A phenylalanine on one of the target's helices is the landmark of this site: in the starting model it touches both a tryptophan of the binder and the binder's terminal phenylalanine. The target is a bacterial carboxymuconolactone decarboxylase-like domain-containing protein, and the binder is a 64-residue minibinder. Every structure and binding outcome here comes from computation, not experiment.

Target sequence: MVSAGPFLDRAVPEAWRAAQGLATTVRDAASARGLSAPESELVKVRVSQLNRCAYCLDLHSREARRAGVAQQKLDLLPAWREVALFDERERAVLAVAEAATTLPVTDEADADLLGARSALGDDAFVAAAWVAATINAFNRISILSRHPVRLRDDDGTVTR

Starting binder: SKKIRRALLRELRAELKAAKKAGATPRKIDAIKDAIALTKNKPGEDGLEEDVSNYLSWSINNPF

Folding the sequences together gives this model.
Amino acid sequence: MVSAGPFLDRAVPEAWRAAQGLATTVRDAASARGLSAPESELVKVRVSQLNRCAYCLDLHSREARRAGVAQQKLDLLPAWREVALFDERERAVLAVAEAATTLPVTDEADADLLGARSALGDDAFVAAAWVAATINAFNRISILSRHPVRLRDDDGTVTR
Amino acid sequence: SKKIRRALLRELRAELKAAKKAGATPRKIDAIKDAIALTKNKPGEDGLEEDVSNYLSWSINNPF
Repeated sequence: MVSAGPFLDRAVPEAWRAAQGLATTVRDAASARGLSAPESELVKVRVSQLNRCAYCLDLHSREARRAGVAQQKLDLLPAWREVALFDERERAVLAVAEAATTLPVTDEADADLLGARSALGDDAFVAAAWVAATINAFNRISILSRHPVRLRDDDGTVTR
Repeated sequence: SKKIRRALLRELRAELKAAKKAGATPRKIDAIKDAIALTKNKPGEDGLEEDVSNYLSWSINNPF
């Protein structure tokens, strides 16, 4: 088996420190602008699904549950448009996640963004967009680094 | 392997205790616990120190 290449965070630690600064700033700005931790985690999980980032999916599925996102919401997230489970704000942040990740922005996505801005207000809309942009970058760092997904037993304990 | 594994566990357990005392986030606490479990449960010693070090770099220091 070919060994995983270098972790980008290990190879260029000054870039990793800058990314940490961005992440902290975005987290704090989102909180100050009225985007809740559950709403932020929904964005992060959905973007990670769209980009197929296994490491980030594992992390943010657990973080979303810790923030209080119901398990059924996580299970149905790939089909969020088809179910009435998600409220107006949740649908808005998911529309932002979709538009920020599946480029270029289509006319349909533009309409979705207009609706999302109306539902969230400018402050939370900007926060959701920054969260979406930031997790997109972190997904790519993890994918290109080949960050391993840790396997767990039924108790959640890492086994490898 | 046994010496490396024991030394890593001692260091990680001290780090966990210090993080709890400092009021670290649940995410950081979980990352240290995961590193401890990896150190205990990974078969053999091939790449153990590097694997744990890589995990700590990304997992513990990721605020996002």

That landmark is target Phe138, and its partners are binder Trp58, in helix 3, and Phe64, in the terminal loop. The binder's helix 2 stretches from target Glu63 and Arg66 to the target loop carrying Arg150, Arg152 and Val158. Each step modifies the incumbent, the best design so far, and is judged against it.

## Step 1: L38K

Bearing the L38K substitution, the binder is predicted to bind far less strongly. Leu38, in helix 2, lies against target Arg150, Val158 and Arg160, whereas the lysine variant cannot be placed reliably on the target. A positive charge among these arginines is probably repelled.

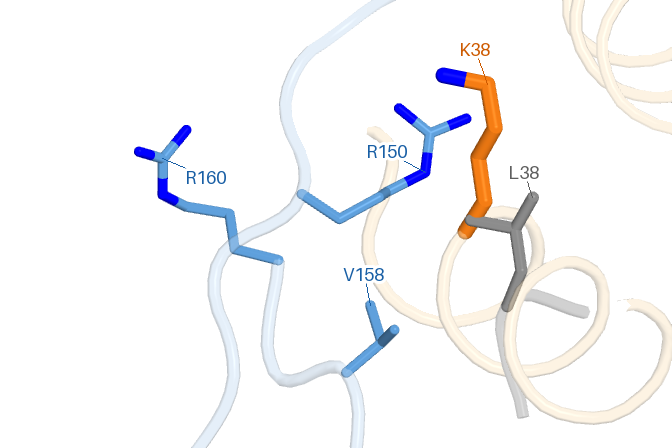
L38K beside target Arg150, Val158 and Arg160, with the old side chain gray, the new one orange and target residues blue. Here and below, any dashes link polar atoms that lie close in one sampled model; the discussion ignores those that don't recur across predictions.

## Step 2: P26V+A37L

Next to the incumbent, the P26V+A37L variant is predicted to bind worse. In helix 2, Val26 keeps proline's contact with target Arg66, but Leu37 only grazes target Thr157 and Val158, where alanine rested on Val158. Binder Arg27 also loses its salt bridge to target Glu63. Leucine may be too bulky, though neither change is isolated.

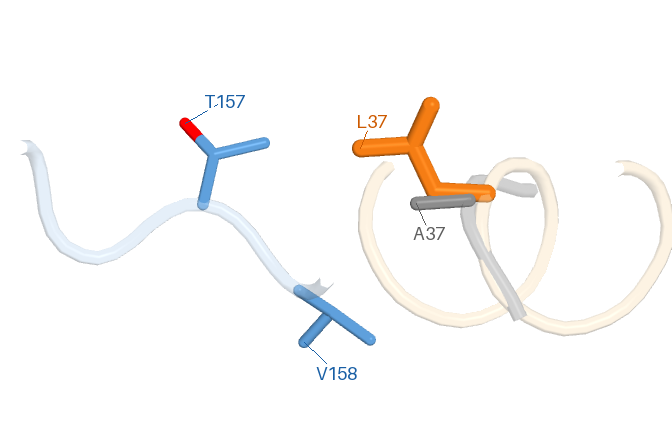
A37L with target Thr157 and Val158.

## Step 3: S59P

Carrying S59P, the binder is impaired in predicted binding. Ser59, in helix 3, hydrogen-bonds to target Tyr55, which proline hardly reaches. Proline lacks both the hydroxyl and a backbone amide hydrogen, so it may also distort the helix beside binder Trp58.

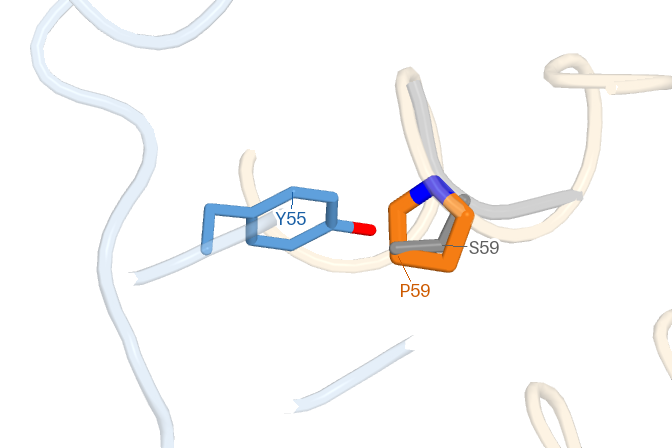
S59P with target Tyr55.

## Step 4: L56V

Bearing L56V, the binder is predicted to bind more strongly, and it becomes the incumbent. Neither side chain at this helix 3 position steadily contacts the target. Elsewhere, binder Trp58 gains packing against target Ser142, while binder Arg27 loses its salt bridge to target Glu63. The benefit is presumably indirect, perhaps a better seating of the tryptophan.

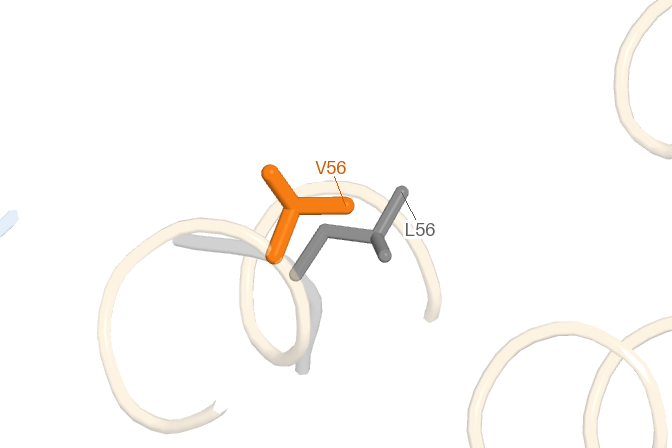
L56V, with no target residue near enough to draw.

## Step 5: N41M

Next to the incumbent, the N41M variant is expected to bind about equally well, so it is not kept. Asn41, in helix 2, hydrogen-bonds to the backbone of target Val158 and touches Thr159. Methionine leans on both without that bond, and a few other contacts lapse, including binder Asp51's salt bridge to target Arg150. The lost contacts may contribute little.

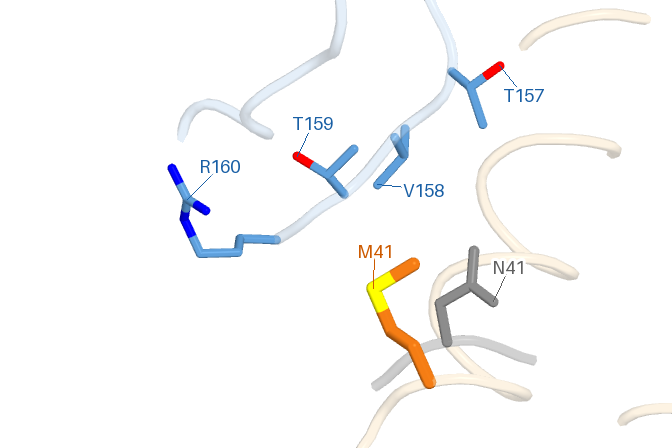
N41M with target Thr157, Val158, Thr159 and Arg160.

## Step 6: R27A+A37P+E50N+Y55L

Carrying R27A+A37P+E50N+Y55L, the binder is impaired in computed binding. Binder Ala27 gives up arginine's packing against target Leu59 and Glu63, and Pro37 meets target Val158 and Thr159. In helix 3, Asn50 loses a faint contact with target Arg10, and Leu55 trades target Arg150 for Pro148. Lost packing and a proline within helix 2 are plausible causes, but they cannot be separated.

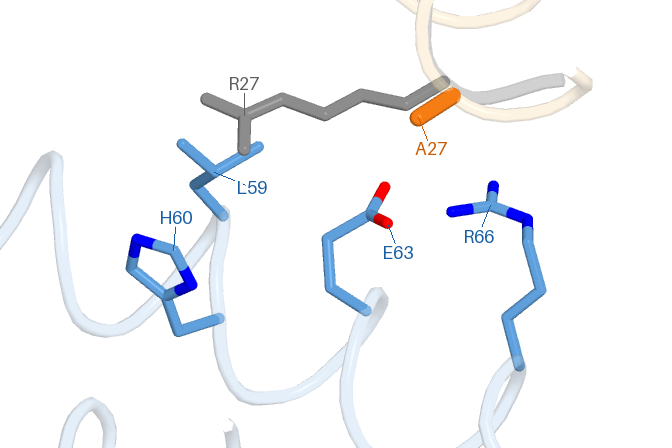
R27A with target Leu59, His60, Glu63 and Arg66.

## Step 7: P63A

With the P63A substitution, the binder is predicted to bind less strongly. Pro63, in the terminal loop, rests against target Gln20. Alanine instead makes a backbone hydrogen bond to that residue, while binder Asn61 loses its own. Proline's rigid ring probably helps shape the loop leading to binder Phe64.

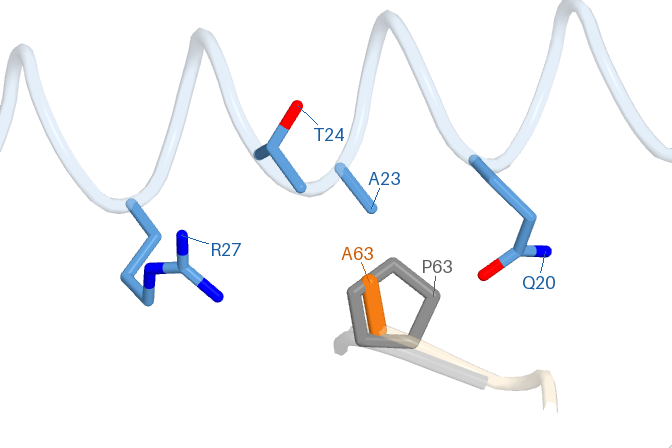
P63A with target Gln20, Ala23, Thr24 and Arg27.

## Step 8: N41A

Compared with the incumbent, the N41A variant is modelled to bind about as well, and it is set aside. Alanine still touches target Thr159 but cannot form the side-chain hydrogen bond to Val158, and binder Leu38 loses contact with target Val158 and Arg160. Together with methionine, this suggests that the hydrogen bond is dispensable.

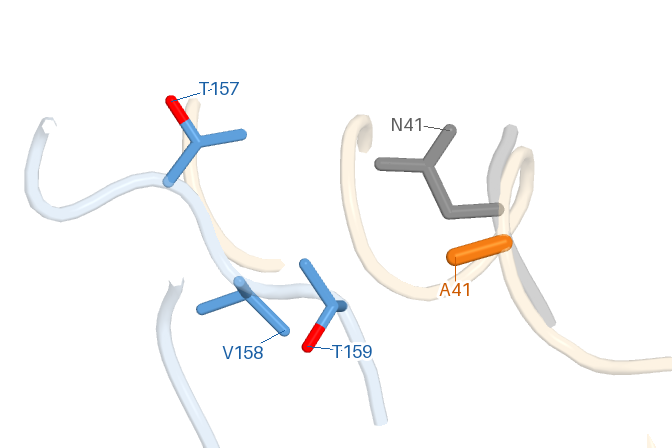
N41A with target Thr157, Val158 and Thr159.

## Step 9: P26V+R27T

Carrying P26V+R27T, the binder is weakened in predicted binding. Binder Val26 again keeps the contact with target Arg66. Thr27 touches and hydrogen-bonds to target Glu63, but no longer reaches Leu59 as arginine does. Threonine may be too short, although P26V, present in step 2 as well, could share the blame.

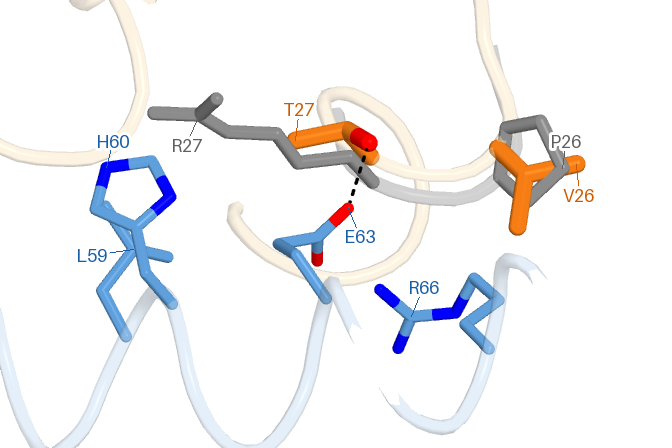
P26V+R27T with target Leu59, His60, Glu63 and Arg66.

## Step 10: R27Y

Bearing R27Y, the binder is expected to bind less strongly. Tyrosine retains arginine's contacts with target Leu59 and Glu63 and removes a positive charge near target Lys44, so the contacts do not explain the loss. A rigid ring may fit less well than a flexible chain.

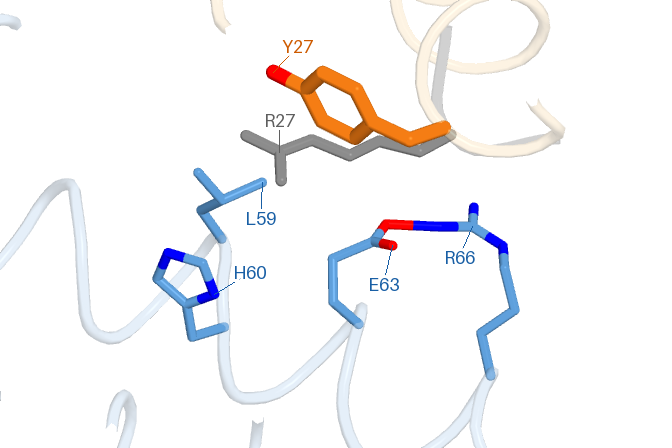
R27Y with target Leu59, His60, Glu63 and Arg66.

## Step 11: D30Y

Next to the incumbent, the D30Y variant is predicted to bind about equally well, and it is not adopted. In helix 2, Asp30's salt bridge with target Arg66 gives way to tyrosine packing on that arginine, which may compensate. Binder Pro26 loses contact with target Arg66, and binder Ser59 loses its hydrogen bond to target Tyr55. That hints that proline's cost in step 3 goes beyond the missing bond.

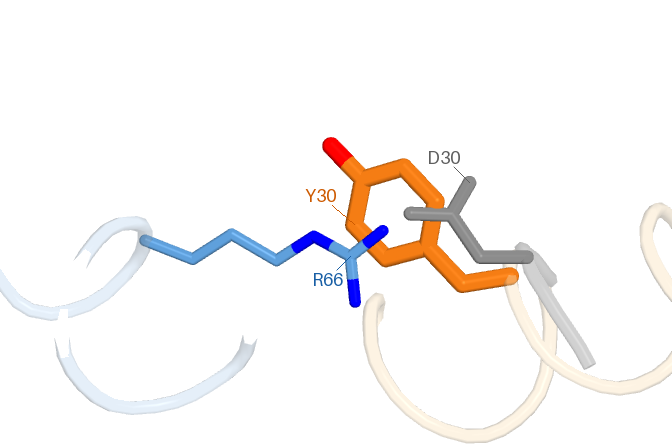
D30Y with target Arg66.

## Step 12: A37S+D51P+Y55H+F64M

Carrying A37S+D51P+Y55H+F64M, the binder is severely impaired in predicted binding, and no trustworthy complex emerges. In the incumbent, Ala37 touches target Val158, while binder Asp51 and Tyr55 engage target Arg150. Binder Phe64 fills a largely hydrophobic pocket that includes target Ala23, Val26, Val131, Ile135 and Phe138. Removing that ring and putting proline in helix 3 are both likely culprits, though neither is tested alone.

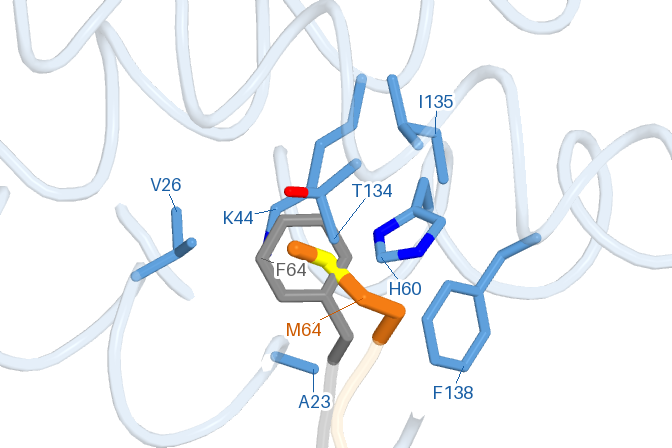
F64M with target Ala23, Val26, Lys44, His60, Thr134, Ile135 and Phe138.

## Step 13: R27Q+K42Y

Bearing R27Q+K42Y, the binder is predicted to bind more strongly, and both changes join L56V in the incumbent. Binder Gln27 keeps the packing against target Leu59 and Glu63 without placing a positive charge near Lys44. In a binder loop, Lys42 only brushes target Thr159, and tyrosine makes no lasting contact. Binder Phe64 gains a backbone hydrogen bond to target His60, although binder Asp30 now sits near the like-charged target Glu63. The flexible, neutral glutamine seems the likelier contributor, but it is not isolated.

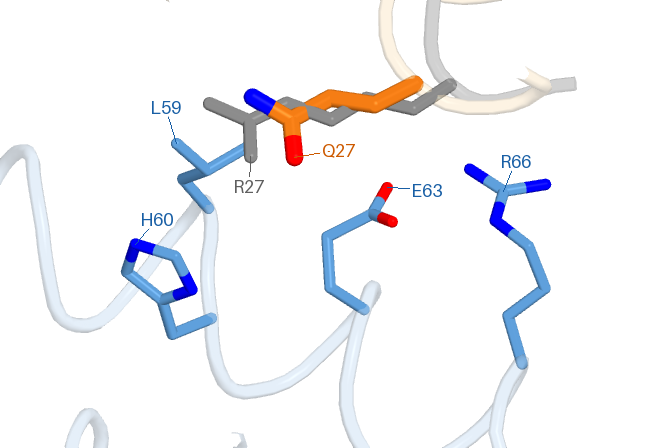
R27Q with target Leu59, His60, Glu63 and Arg66.

## Step 14: K21E+S53A

Beside the new incumbent, the K21E+S53A variant is computed to bind about as well, and it is not kept. Binder position 21, in helix 1, has no stable target contact with either charge. In helix 3, alanine removes Ser53's hydrogen bond to target Arg10, apparently at little cost.

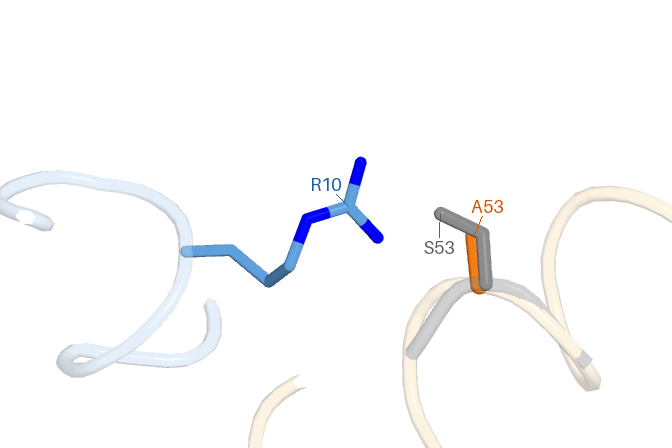
S53A with target Arg10.

## Step 15: D34R+D51N+S57P+S59T

Carrying D34R+D51N+S57P+S59T, the binder is greatly impaired in predicted binding, and its position on the target becomes uncertain. In the incumbent, Asp34 of helix 2 forms a salt bridge with target Arg152, and Asp51 lightly touches target Arg150. Binder Ser57 hydrogen-bonds to target Asp9 and Trp16, and Ser59 to target Tyr55. Charge reversal facing an arginine, or proline next to binder Trp58, could each be responsible.

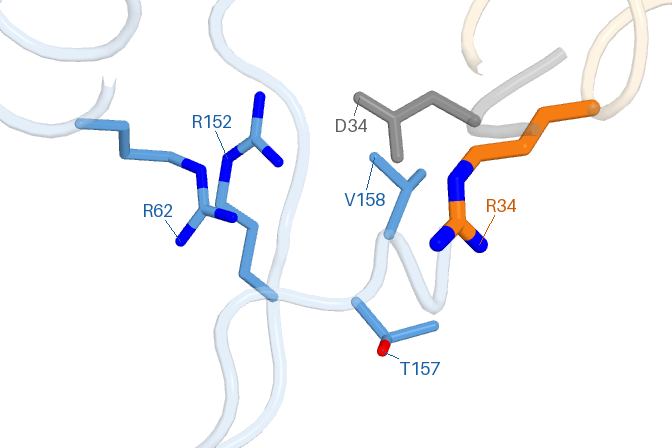
D34R with target Arg62, Arg152, Thr157 and Val158.

## Step 16: K3E+N61G

Bearing K3E+N61G, the binder is predicted to bind with essentially unchanged strength, so the incumbent stays. Binder position 3, in helix 1, makes no steady target contact before or after. At the end of helix 3, Gly61 preserves asparagine's hydrogen bond to target Gln20, which needs only the backbone.

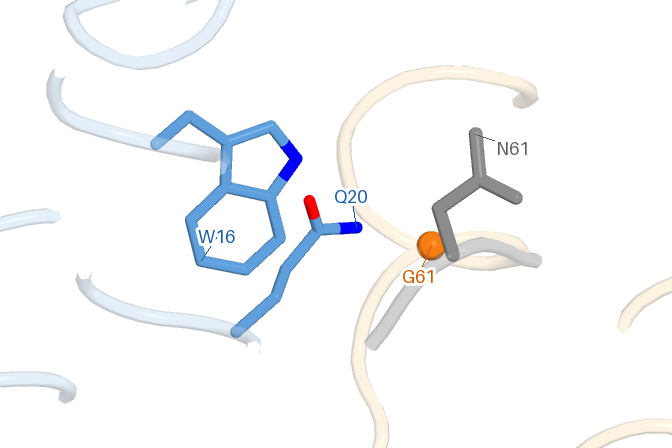
N61G with target Trp16 and Gln20.

## Step 17: K3E+S53A+Y55H+N61G

Next to the incumbent, the K3E+S53A+Y55H+N61G variant is predicted to bind better, and all four changes are kept. Binder Glu3 stays out of contact, Ala53 gives up the hydrogen bond to target Arg10, and Gly61 keeps its bond to target Gln20. Binder His55 loses tyrosine's glancing contact with target Arg150.

Elsewhere, binder Glu50 gains a salt bridge with target Arg10 and Trp58 a backbone hydrogen bond to target Asp9, while Leu38 loses contact with target Arg160. Y55H is the only change absent from the neutral steps 14 and 16, but the gain may depend on the combination.

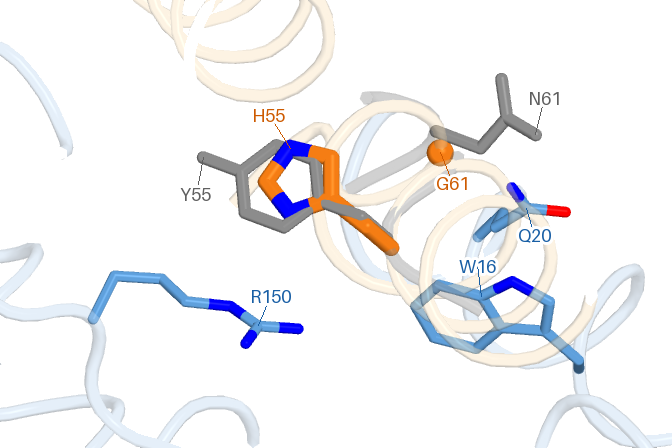
N61G and Y55H with target Trp16, Gln20 and Arg150.

## What this target wants

The best design comes from step 17 and carries K3E+R27Q+K42Y+S53A+Y55H+L56V+N61G. It is predicted to bind far better than the start.

Final binder: SKEIRRALLRELRAELKAAKKAGATPQKIDAIKDAIALTKNYPGEDGLEEDVANHVSWSIGNPF

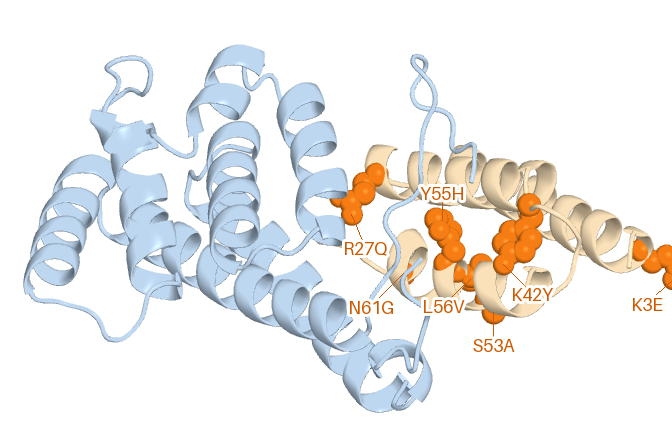
The final complex, with the target pale blue, the binder pale orange and side chains that differ from the start as orange spheres.

The predictions favor large aromatic side chains at binder positions 58 and 64, both against target Phe138, with Pro63 in the loop and small hydroxyl residues, Ser57 and Ser59, flanking the tryptophan. The target's arginines are met by binder Asp30, Asp34, Glu50 and Asp51, though tyrosine can replace Asp30. Along helix 2, the favored design has a flexible, neutral glutamine at 27, a small alanine at 37 and a hydrophobic leucine at 38. Valine is preferred to leucine at 56 despite making no steady contact, while positions 41, 53 and 61 tolerate smaller residues.

The predictions argue against positive charges facing the target's arginines, new prolines within the binding helices, a short or aromatic residue at binder position 27, and replacing Pro63 or Phe64. Several of these warnings rest on combined changes. The firmest are those tested alone: L38K, S59P, P63A and R27Y.